Substitutions in a minibinder against the exodeoxyribonuclease VII small subunit

Target, the exodeoxyribonuclease VII small subunit from Bacteroidota: MEQDLTYSAAYEELENIALEMENEAVSIDELAVRVKRAAELIDFCQKKLRNTEKEVAAVMASMEDTKGSASKNTPNPSE

Starting binder, 86 residues: EEEEEEEAEEEAEEEEEEGGTVESAIAIIIRELKRIVRIIKRIDRVYARYAGNLSILSSKLRAHMKIFYRHVSKFKKAVKSLAALQ

Structure prediction before any mutation:
């Protein structure tokens, strides 16, 4: 059971869903299922990307601050 | 490099919201889904390519996330249109 959905596995499944919808005469029932799964996978990817984007920005700000900025966010006399 | 430009170009082409029929709503859903997958794959490459330069990485990620959010919004709008037609 794949409870640990990875970022790459999620977009691979999204890609497969798009191909199935485009290339096959999907029934209305299958269409609804595919669309719901795609929405779930998109939400998963969005949360991953958003979280990672925030982490990178925070690390960058911290590293950029260490040289000529208030890195340590401490009373470091970097000013 | 050209990967980042392709995503931007496709972003500019997504303004096609005429999902007044089931067929058009489905077409929009498929189109946006493909664009979302492509942008996700490019974000993965941005991480790999710019891992050694956090300033560039952060900037590129922010730009790509903006495009990603836009396409997600269009996808969800098309899904709502489809549901309303069903």
């Amino acid at each position: 059971m794949e409870q640990d959905l990875t970022y790459s596995a999620a977009y691979e499944e999204l890609e497969n869903i798009a191909l199935e919808m485009e290339n096959e005469a999907v029934s209305i029932d299958e269409l609804a299922v595919r669309v719901k799964r795609a929405a779930e996978l998109i939400d998963f990817c969005q949360k991953k990307l958003r979280n990672t984007e925030k982490e990178v920005a925070a690390v960058m700000a911290s590293m950029e601050d260490t040289k000529g900025s208030a890195s340590k966010n401490t009373p470091n006399p970097s000013e | 490099e050209e990967e980042e430009e392709e995503e931007a170009e496709e972003e500019a082409e997504e303004e096609e919201e005429e999902g007044g029929t089931v067929e058009s709503a489905i077409a929009i859903i498929i189109r946006e889904l493909k664009r979302i997958v492509r942008i996700i794959k490019r974000i993965d490459r941005v991480y790999a390519r710019y891992a050694g330069n956090l300033s560039i990485l952060s900037s590129k990620l922010r730009a790509h996330m903006k495009i990603f959010y836009r396409h997600v919004s269009k996808f969800k709008k098309a899904v709502k249109s489809l549901a309303a037609l069903q």

The site was a largely nonpolar helical surface running from target Tyr7 to Met63. The binder's second helix lay mainly against target residues from Tyr7 to Thr52, and its third followed the stretch from Leu31 to Met60. All structures and binding outcomes here were computed, and none was measured. Each round made substitutions in the baseline, the best binder so far, and was compared with it.

1. Leu61Ile and Phe75Gln were made in the starting binder. Leu61 had grazed target Val56, while Phe75 had rested on target Ala38, Ala39 and Ile42. Modelled with the target, the variant seemed a far weaker binder and was dropped. No reliable pose emerged. A polar amide would probably cover that nonpolar patch poorly, though Ile61 could have contributed.

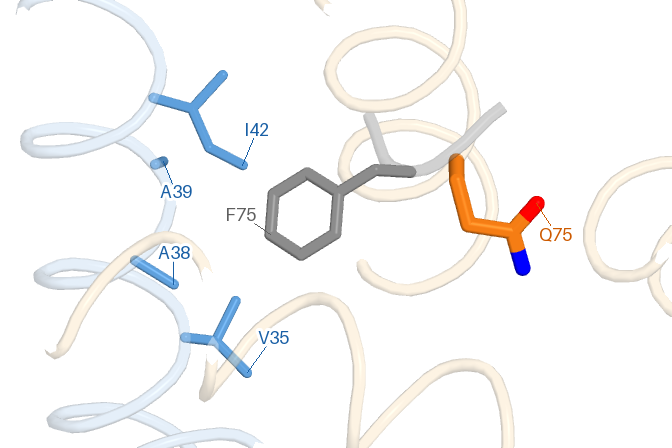
Phe75Gln overlaid on the earlier design's pose near target Ala38, Ala39 and Ile42, with the old side chain gray, the new one orange and target residues blue. Only one of the repeated predictions is pictured each time, with dashes for its possible hydrogen bonds; the text counts only contacts that most of the models share.

2. Lys41Gln was paired with Gln86Leu. Lys41 had lain against target Tyr11 and formed a salt bridge with Glu15; Gln86 had just reached target Ile28. Predicted affinity stayed much as it was, and so did the baseline. Gln41 kept Tyr11 but lost the bridge, Leu86 settled on Ile28, and binder Lys34 drew against target Glu22. Either the bridge mattered little or the added packing offset its loss.

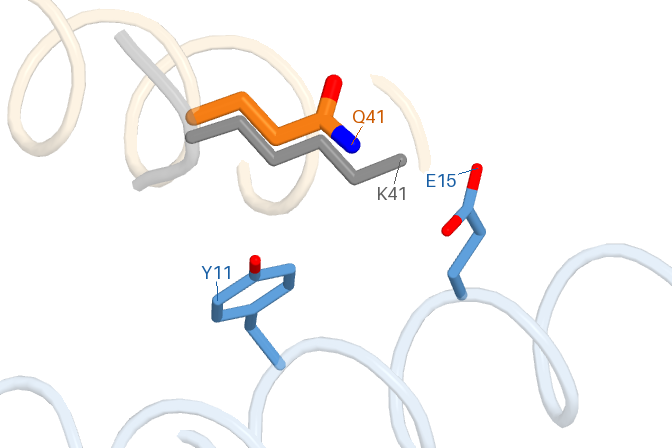
Lys41Gln beside target Tyr11 and Glu15.

3. Ile29Thr and Tyr47Leu replaced side chains that had packed against target Val35 and Thr52, respectively. Computed affinity turned out about the same, and neither was kept. Thr29 only brushed target Met21 and Val35, and Leu47 only brushed Thr52. Elsewhere, binder Leu61 met target Glu53, and binder Tyr69 hydrogen-bonded to target Arg50. The loosened contacts were perhaps peripheral, or were made up for by these gains.

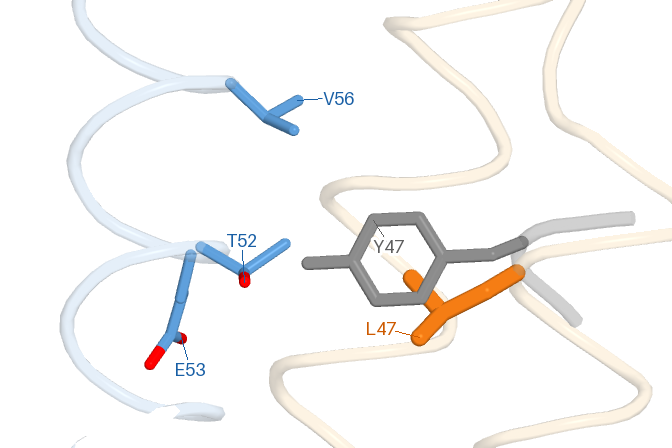
Tyr47Leu near target Thr52, Glu53 and Val56.

4. Leu33Ile and Ile40Leu came next. Leu33 had covered target Ala18 and Ala38. Ile40 had sat among target Tyr7, Tyr11 and Cys45, with a backbone hydrogen bond to Tyr7. The calculation suggested better binding, and this variant became the baseline. Ile33 additionally reached target Leu14, Leu40 kept its predecessor's contacts, and binder Asp44 came against target Tyr11. Since these side chains are isomers, shape was the likely explanation, but the credit could not be divided.

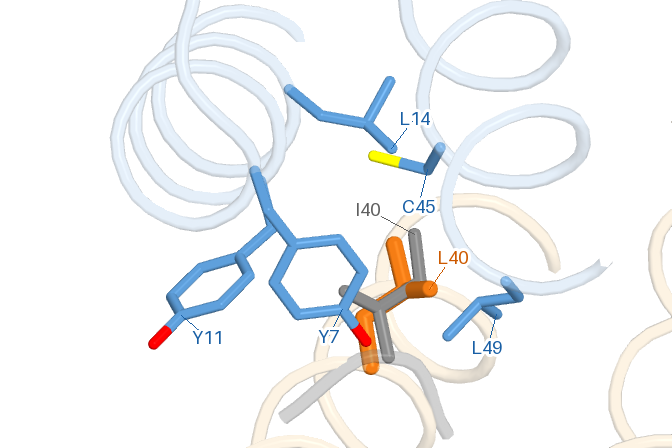
Ile40Leu among target Tyr7, Tyr11, Leu14, Cys45 and Leu49.

5. Ser58Ala and Met65Leu altered the third helix, where Ser58 had contacted target Met60 and Met65 had contacted target Leu49. Introducing them left predicted affinity essentially unchanged, and the baseline stood. Ala58 made only faint contact with target Val56 and Met60, Leu65 touched target Leu49 and Glu53, and binder Leu54 gained target Val56. Leucine seemed an adequate nonpolar substitute for methionine.

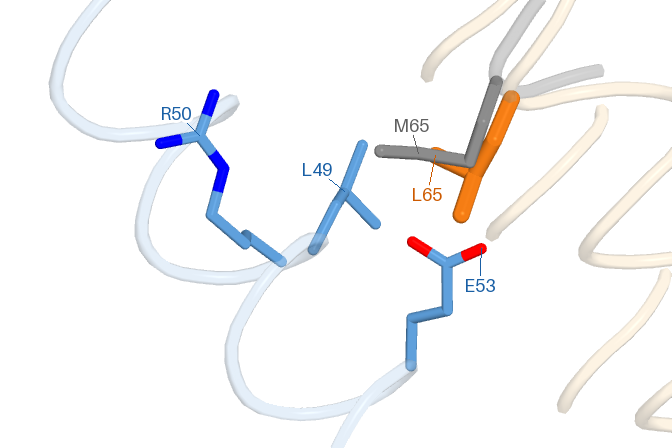
Met65Leu near target Leu49, Arg50 and Glu53.

6. Leu40Ala was combined with Tyr69Glu. Leu40 had occupied the pocket formed by target Tyr7, Tyr11 and Cys45, and Tyr69 had leaned on target Gln46. The modelled variant seemed no different as a binder and was not retained. Ala40 kept both tyrosines and the backbone hydrogen bond but lost Cys45, which binder Phe68 picked up. Glu69 formed a salt bridge with target Arg50, as did binder Arg62 with target Glu53. These gains may have compensated for the smaller side chain.

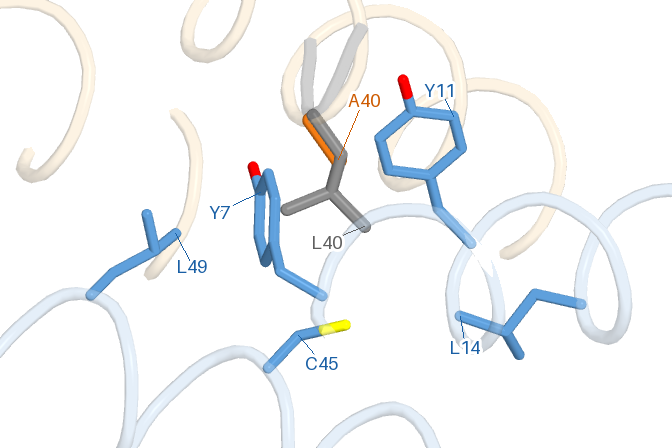
Leu40Ala with target Tyr7, Tyr11 and Cys45.

7. Leu40Ile restored the original residue in the tyrosine pocket, and Met65Gln replaced the methionine on target Leu49. The pair weakened predicted affinity and was discarded. Ile40 touched target Tyr11 and Cys45 but lost its packing and hydrogen bond with Tyr7. Gln65 contacted target Leu49 and Glu53 and hydrogen-bonded to the Leu49 backbone. Together with round 4, this suggested that leucine suited position 40 better than isoleucine, although the added polarity at 65 could also have been costly.

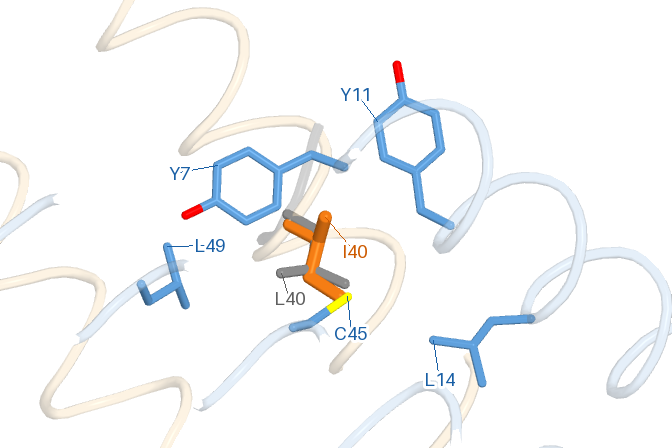
Leu40Ile with target Tyr7, Tyr11 and Cys45.

8. Ile30Phe accompanied Leu40Val. Ile30 had packed against target Met21 and Glu22, and Leu40 against target Tyr7, Tyr11 and Cys45. Computed affinity came out lower, so the baseline held. Phe30 kept the same partners, Val40 ceded Cys45 to binder Phe68, and binder Ile29 came off target Val35. Alanine had also lost Cys45 with no net penalty, so size alone was an unlikely cause. Branching next to the backbone, shared by valine and isoleucine, may have fitted poorly, or Phe30 may have been too bulky.

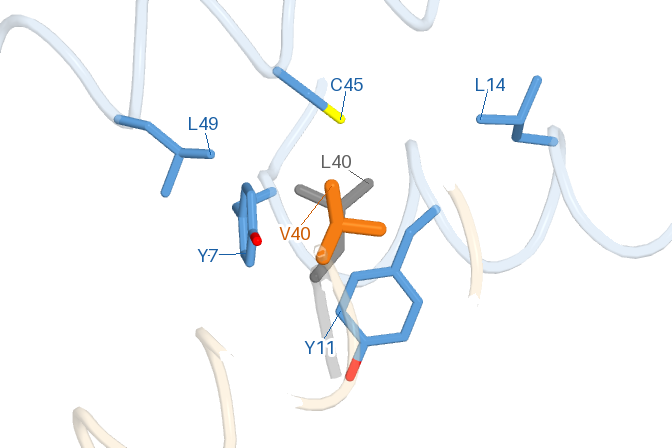
Leu40Val with target Tyr7, Tyr11 and Cys45.

9. Ile30Met and Ile43Asp changed the isoleucine on target Met21 and Glu22 and the one on target Leu49. The prediction pointed to much poorer binding, and both were dropped. The new residues kept the same partners, so contacts alone did not explain the result. Aspartate was the likelier cause, since it put a charge against a leucine and is a poor helix former.

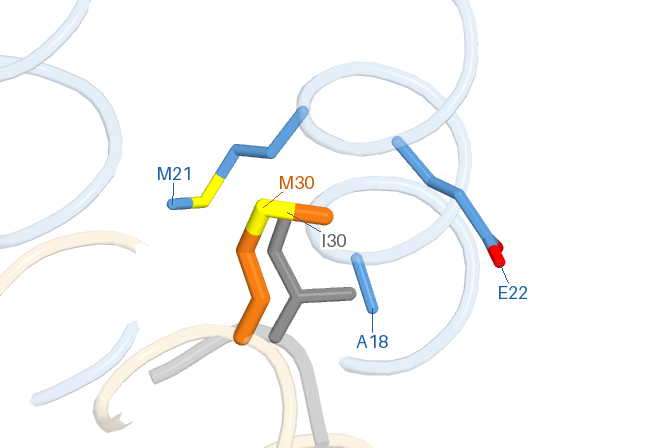
Ile30Met near target Ala18, Met21 and Glu22.

10. Leu57Phe was tried with Phe75Gln. Leu57 had only skimmed target Val56, whereas Phe75 had covered target Ala38, Ala39 and Ile42. Introducing the pair sharply decreased predicted affinity, and the baseline remained. The complex could not be modelled with confidence. Phe75Gln had now given this result with different partners, which implicated the loss of the ring from that nonpolar patch.

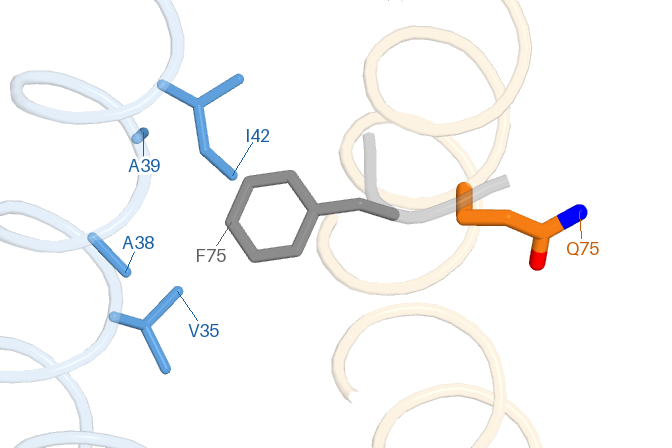
Phe75Gln overlaid on the earlier design's pose near target Val35, Ala38, Ala39 and Ile42.

11. Lys34Arg and Val79Ala were made together. Lys34 had formed a salt bridge with target Glu22, and Val79 had rested on target Val35. In the model, the variant seemed to bind about as well as the baseline, which it did not replace. Arg34 preserved the bridge, while Ala79 scarcely reached Val35. Either positive side chain apparently served at 34, and close packing at 79 seemed dispensable.

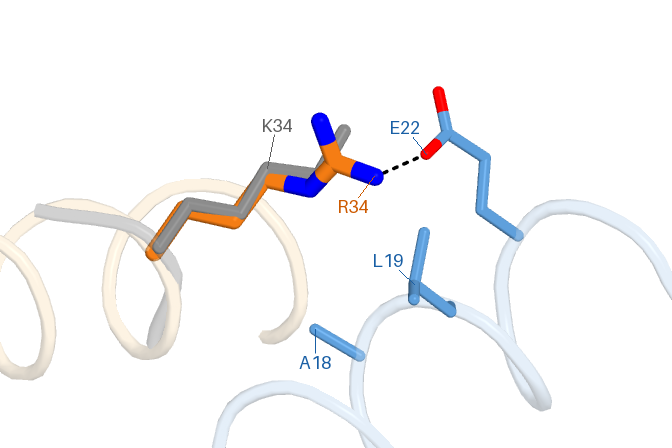
Lys34Arg near target Ala18, Leu19 and Glu22.

12. Ser55Arg was paired with Leu57Phe. Ser55 had made no consistent target contact, and Leu57 had lightly touched target Val56. The pair improved predicted affinity and was carried forward as the new baseline. Phe57 lay across target Thr52 and Val56, while Arg55 merely brushed target Met60. Binder Leu54 gained Val56 and binder Leu61 gained Thr52, which binder Tyr47 gave up. The larger ring plausibly filled out this end of the interface, although an effect of Arg55 could not be excluded. The result also pointed further to Gln75 as the problem in round 10.

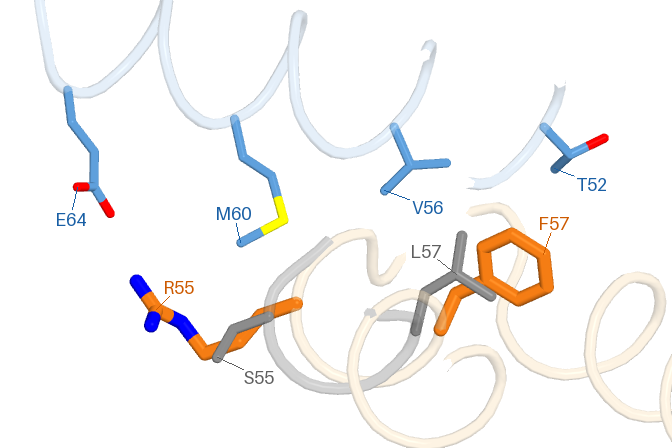
Leu57Phe and Ser55Arg near target Thr52, Val56, Met60 and Glu64.

13. Ile36Pro and Ile43Trp replaced residues that had packed against target Ile42 and Leu49, respectively. Predicted affinity turned out lower, and the variant was set aside. Pro36 nearly lost Ile42, while Trp43 spanned target Tyr7 and Leu49. Binder Ile33, Lys34 and Arg62 also gained contacts, with target Ala38, Ala18 and Glu53 in turn. Proline lacks the backbone NH that a helix needs, which may have outweighed these gains; tryptophan's own effect remained unknown.

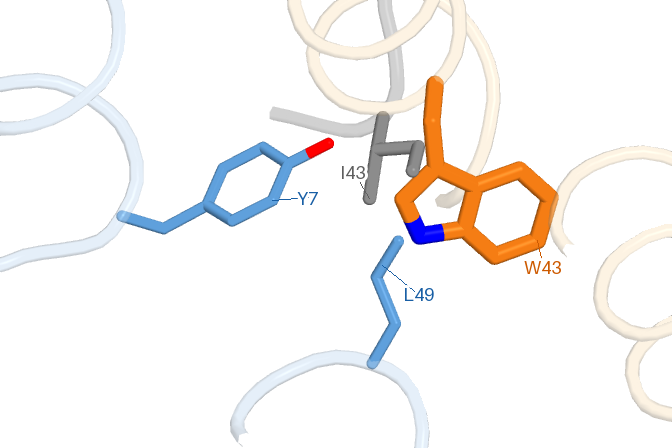
Ile43Trp with target Tyr7 and Leu49.

14. Val46Ile was combined with Tyr69Asp. Val46 had had no regular target partner, and Tyr69 had lain against target Gln46. The calculation suggested unchanged binding, and the baseline was kept. Ile46 likewise found no steady partner. Asp69 hydrogen-bonded to target Gln46 and formed a salt bridge with target Arg50. As in round 6, an acid seemed acceptable in this polar setting, without a clear advantage.

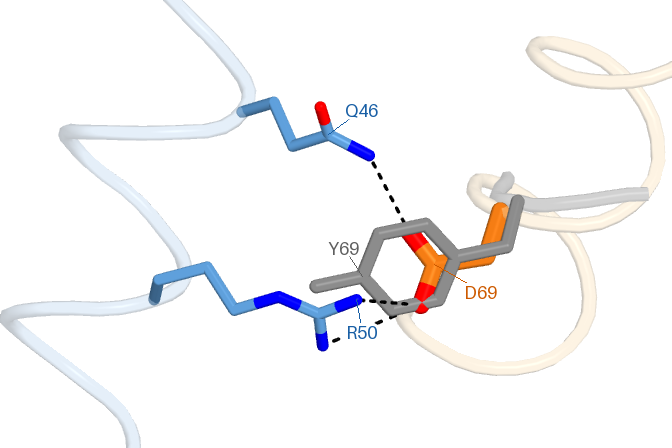
Tyr69Asp beside target Gln46 and Arg50.

15. Leu40Pro and Tyr69Ile changed the leucine among target Tyr7, Tyr11 and Cys45 and the tyrosine on target Gln46. Introducing them greatly decreased computed affinity, and neither was kept. Pro40 retained the tyrosines and the backbone hydrogen bond but ceded Cys45 to binder Phe68, and binder Asp44 lost its packing on Tyr11. Ile69 hardly touched target Gln46 and Arg50. Because Ala40 had made similar contacts, helix strain from proline seemed likelier than lost packing, though Ile69 may have added to the cost.

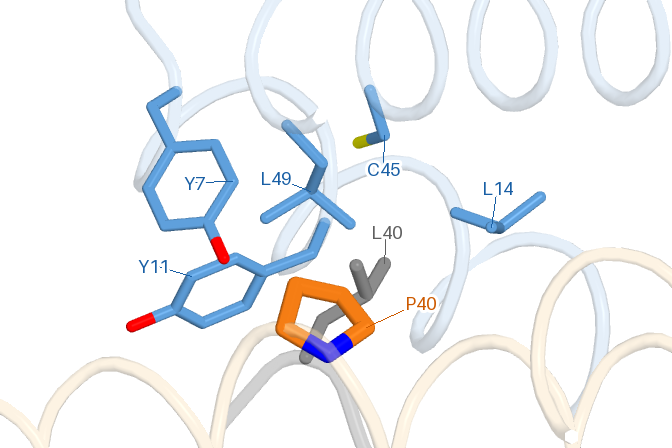
Leu40Pro with target Tyr7, Tyr11 and Cys45.

16. Ile36Arg came with Asp44Ser. Ile36 had contacted target Ile42; Asp44 had packed against target Tyr7 and Tyr11 and hydrogen-bonded to the latter. The modelled variant appeared a much weaker binder and was dropped. Arg36 still met Ile42, but Ser44 only grazed the tyrosines. Binder Met65 gained target Glu53, while binder Ser58, Phe68 and Val72 lost target Met60, Leu49 and Ile42, respectively. A bulky charge against Ile42 may have displaced the third helix, and the lost hydrogen bond could also have mattered.

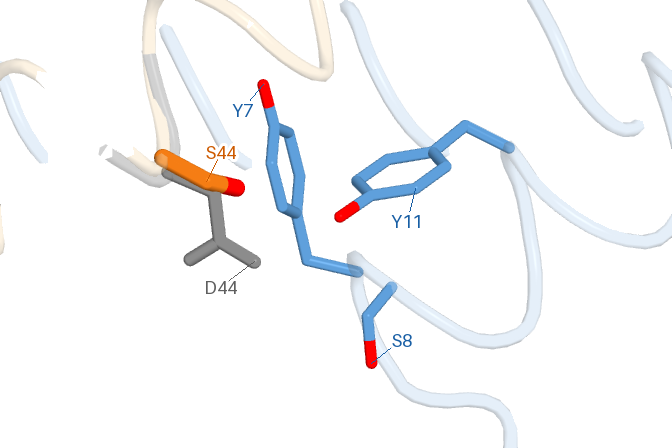
Asp44Ser near target Tyr7, Ser8 and Tyr11.

17. Glu5Ala and Ile26Val were made together. Glu5, in a loop, had had no steady target contact, and Ile26 had rested on target Leu31. Predicted affinity stayed about level, and the baseline was unchanged. Ala5 remained off the interface and Val26 still reached Leu31, so the shorter nonpolar side chain seemed sufficient.

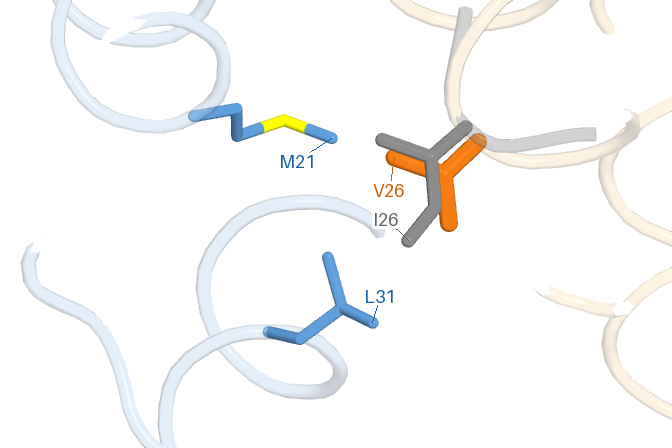
Ile26Val near target Met21 and Leu31.

The best design was the round 12 baseline, carrying Leu33Ile, Ile40Leu, Ser55Arg and Leu57Phe. Its interface was modelled with confidence, and it was predicted to bind far better than the starting binder.

Final binder: EEEEEEEAEEEAEEEEEEGGTVESAIAIIIREIKRIVRILKRIDRVYARYAGNLRIFSSKLRAHMKIFYRHVSKFKKAVKSLAALQ

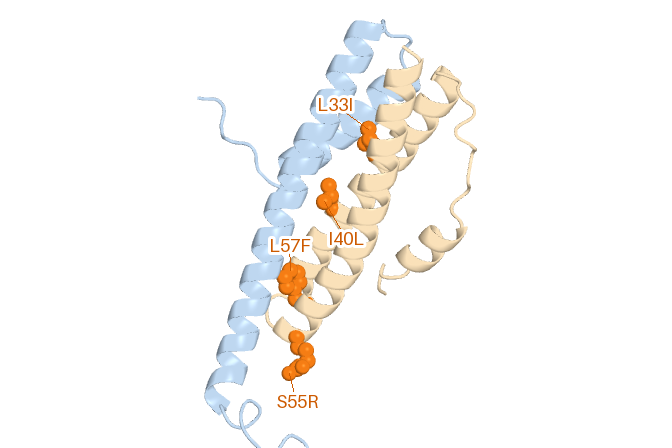
The final complex, with the target pale blue, the binder pale orange and side chains that differ from the start shown as orange spheres.

The predictions favored continuous nonpolar coverage from intact helices, though paired substitutions left individual contributions uncertain. On the binder's second helix, that meant Ile33 against target Leu14 and Ala18, Leu40 among target Tyr7, Tyr11 and Cys45, and isoleucines at 36 and 43 against target Ile42 and Leu49. On the third, it meant Phe75 over target Ala38, Ala39 and Ile42, and Phe57, accompanied by Arg55, over target Thr52 and Val56. Charged residues suited partners that could bond with them: binder Asp44 with target Tyr11, a base at 34 with target Glu22, and optionally an acid at 69 with target Arg50. Smaller side chains were tolerated at binder positions 26, 29, 47 and 79. The predictions argued against glutamine at 75, charge at 36 or 43, proline within the second helix and, more tentatively, valine or isoleucine at 40.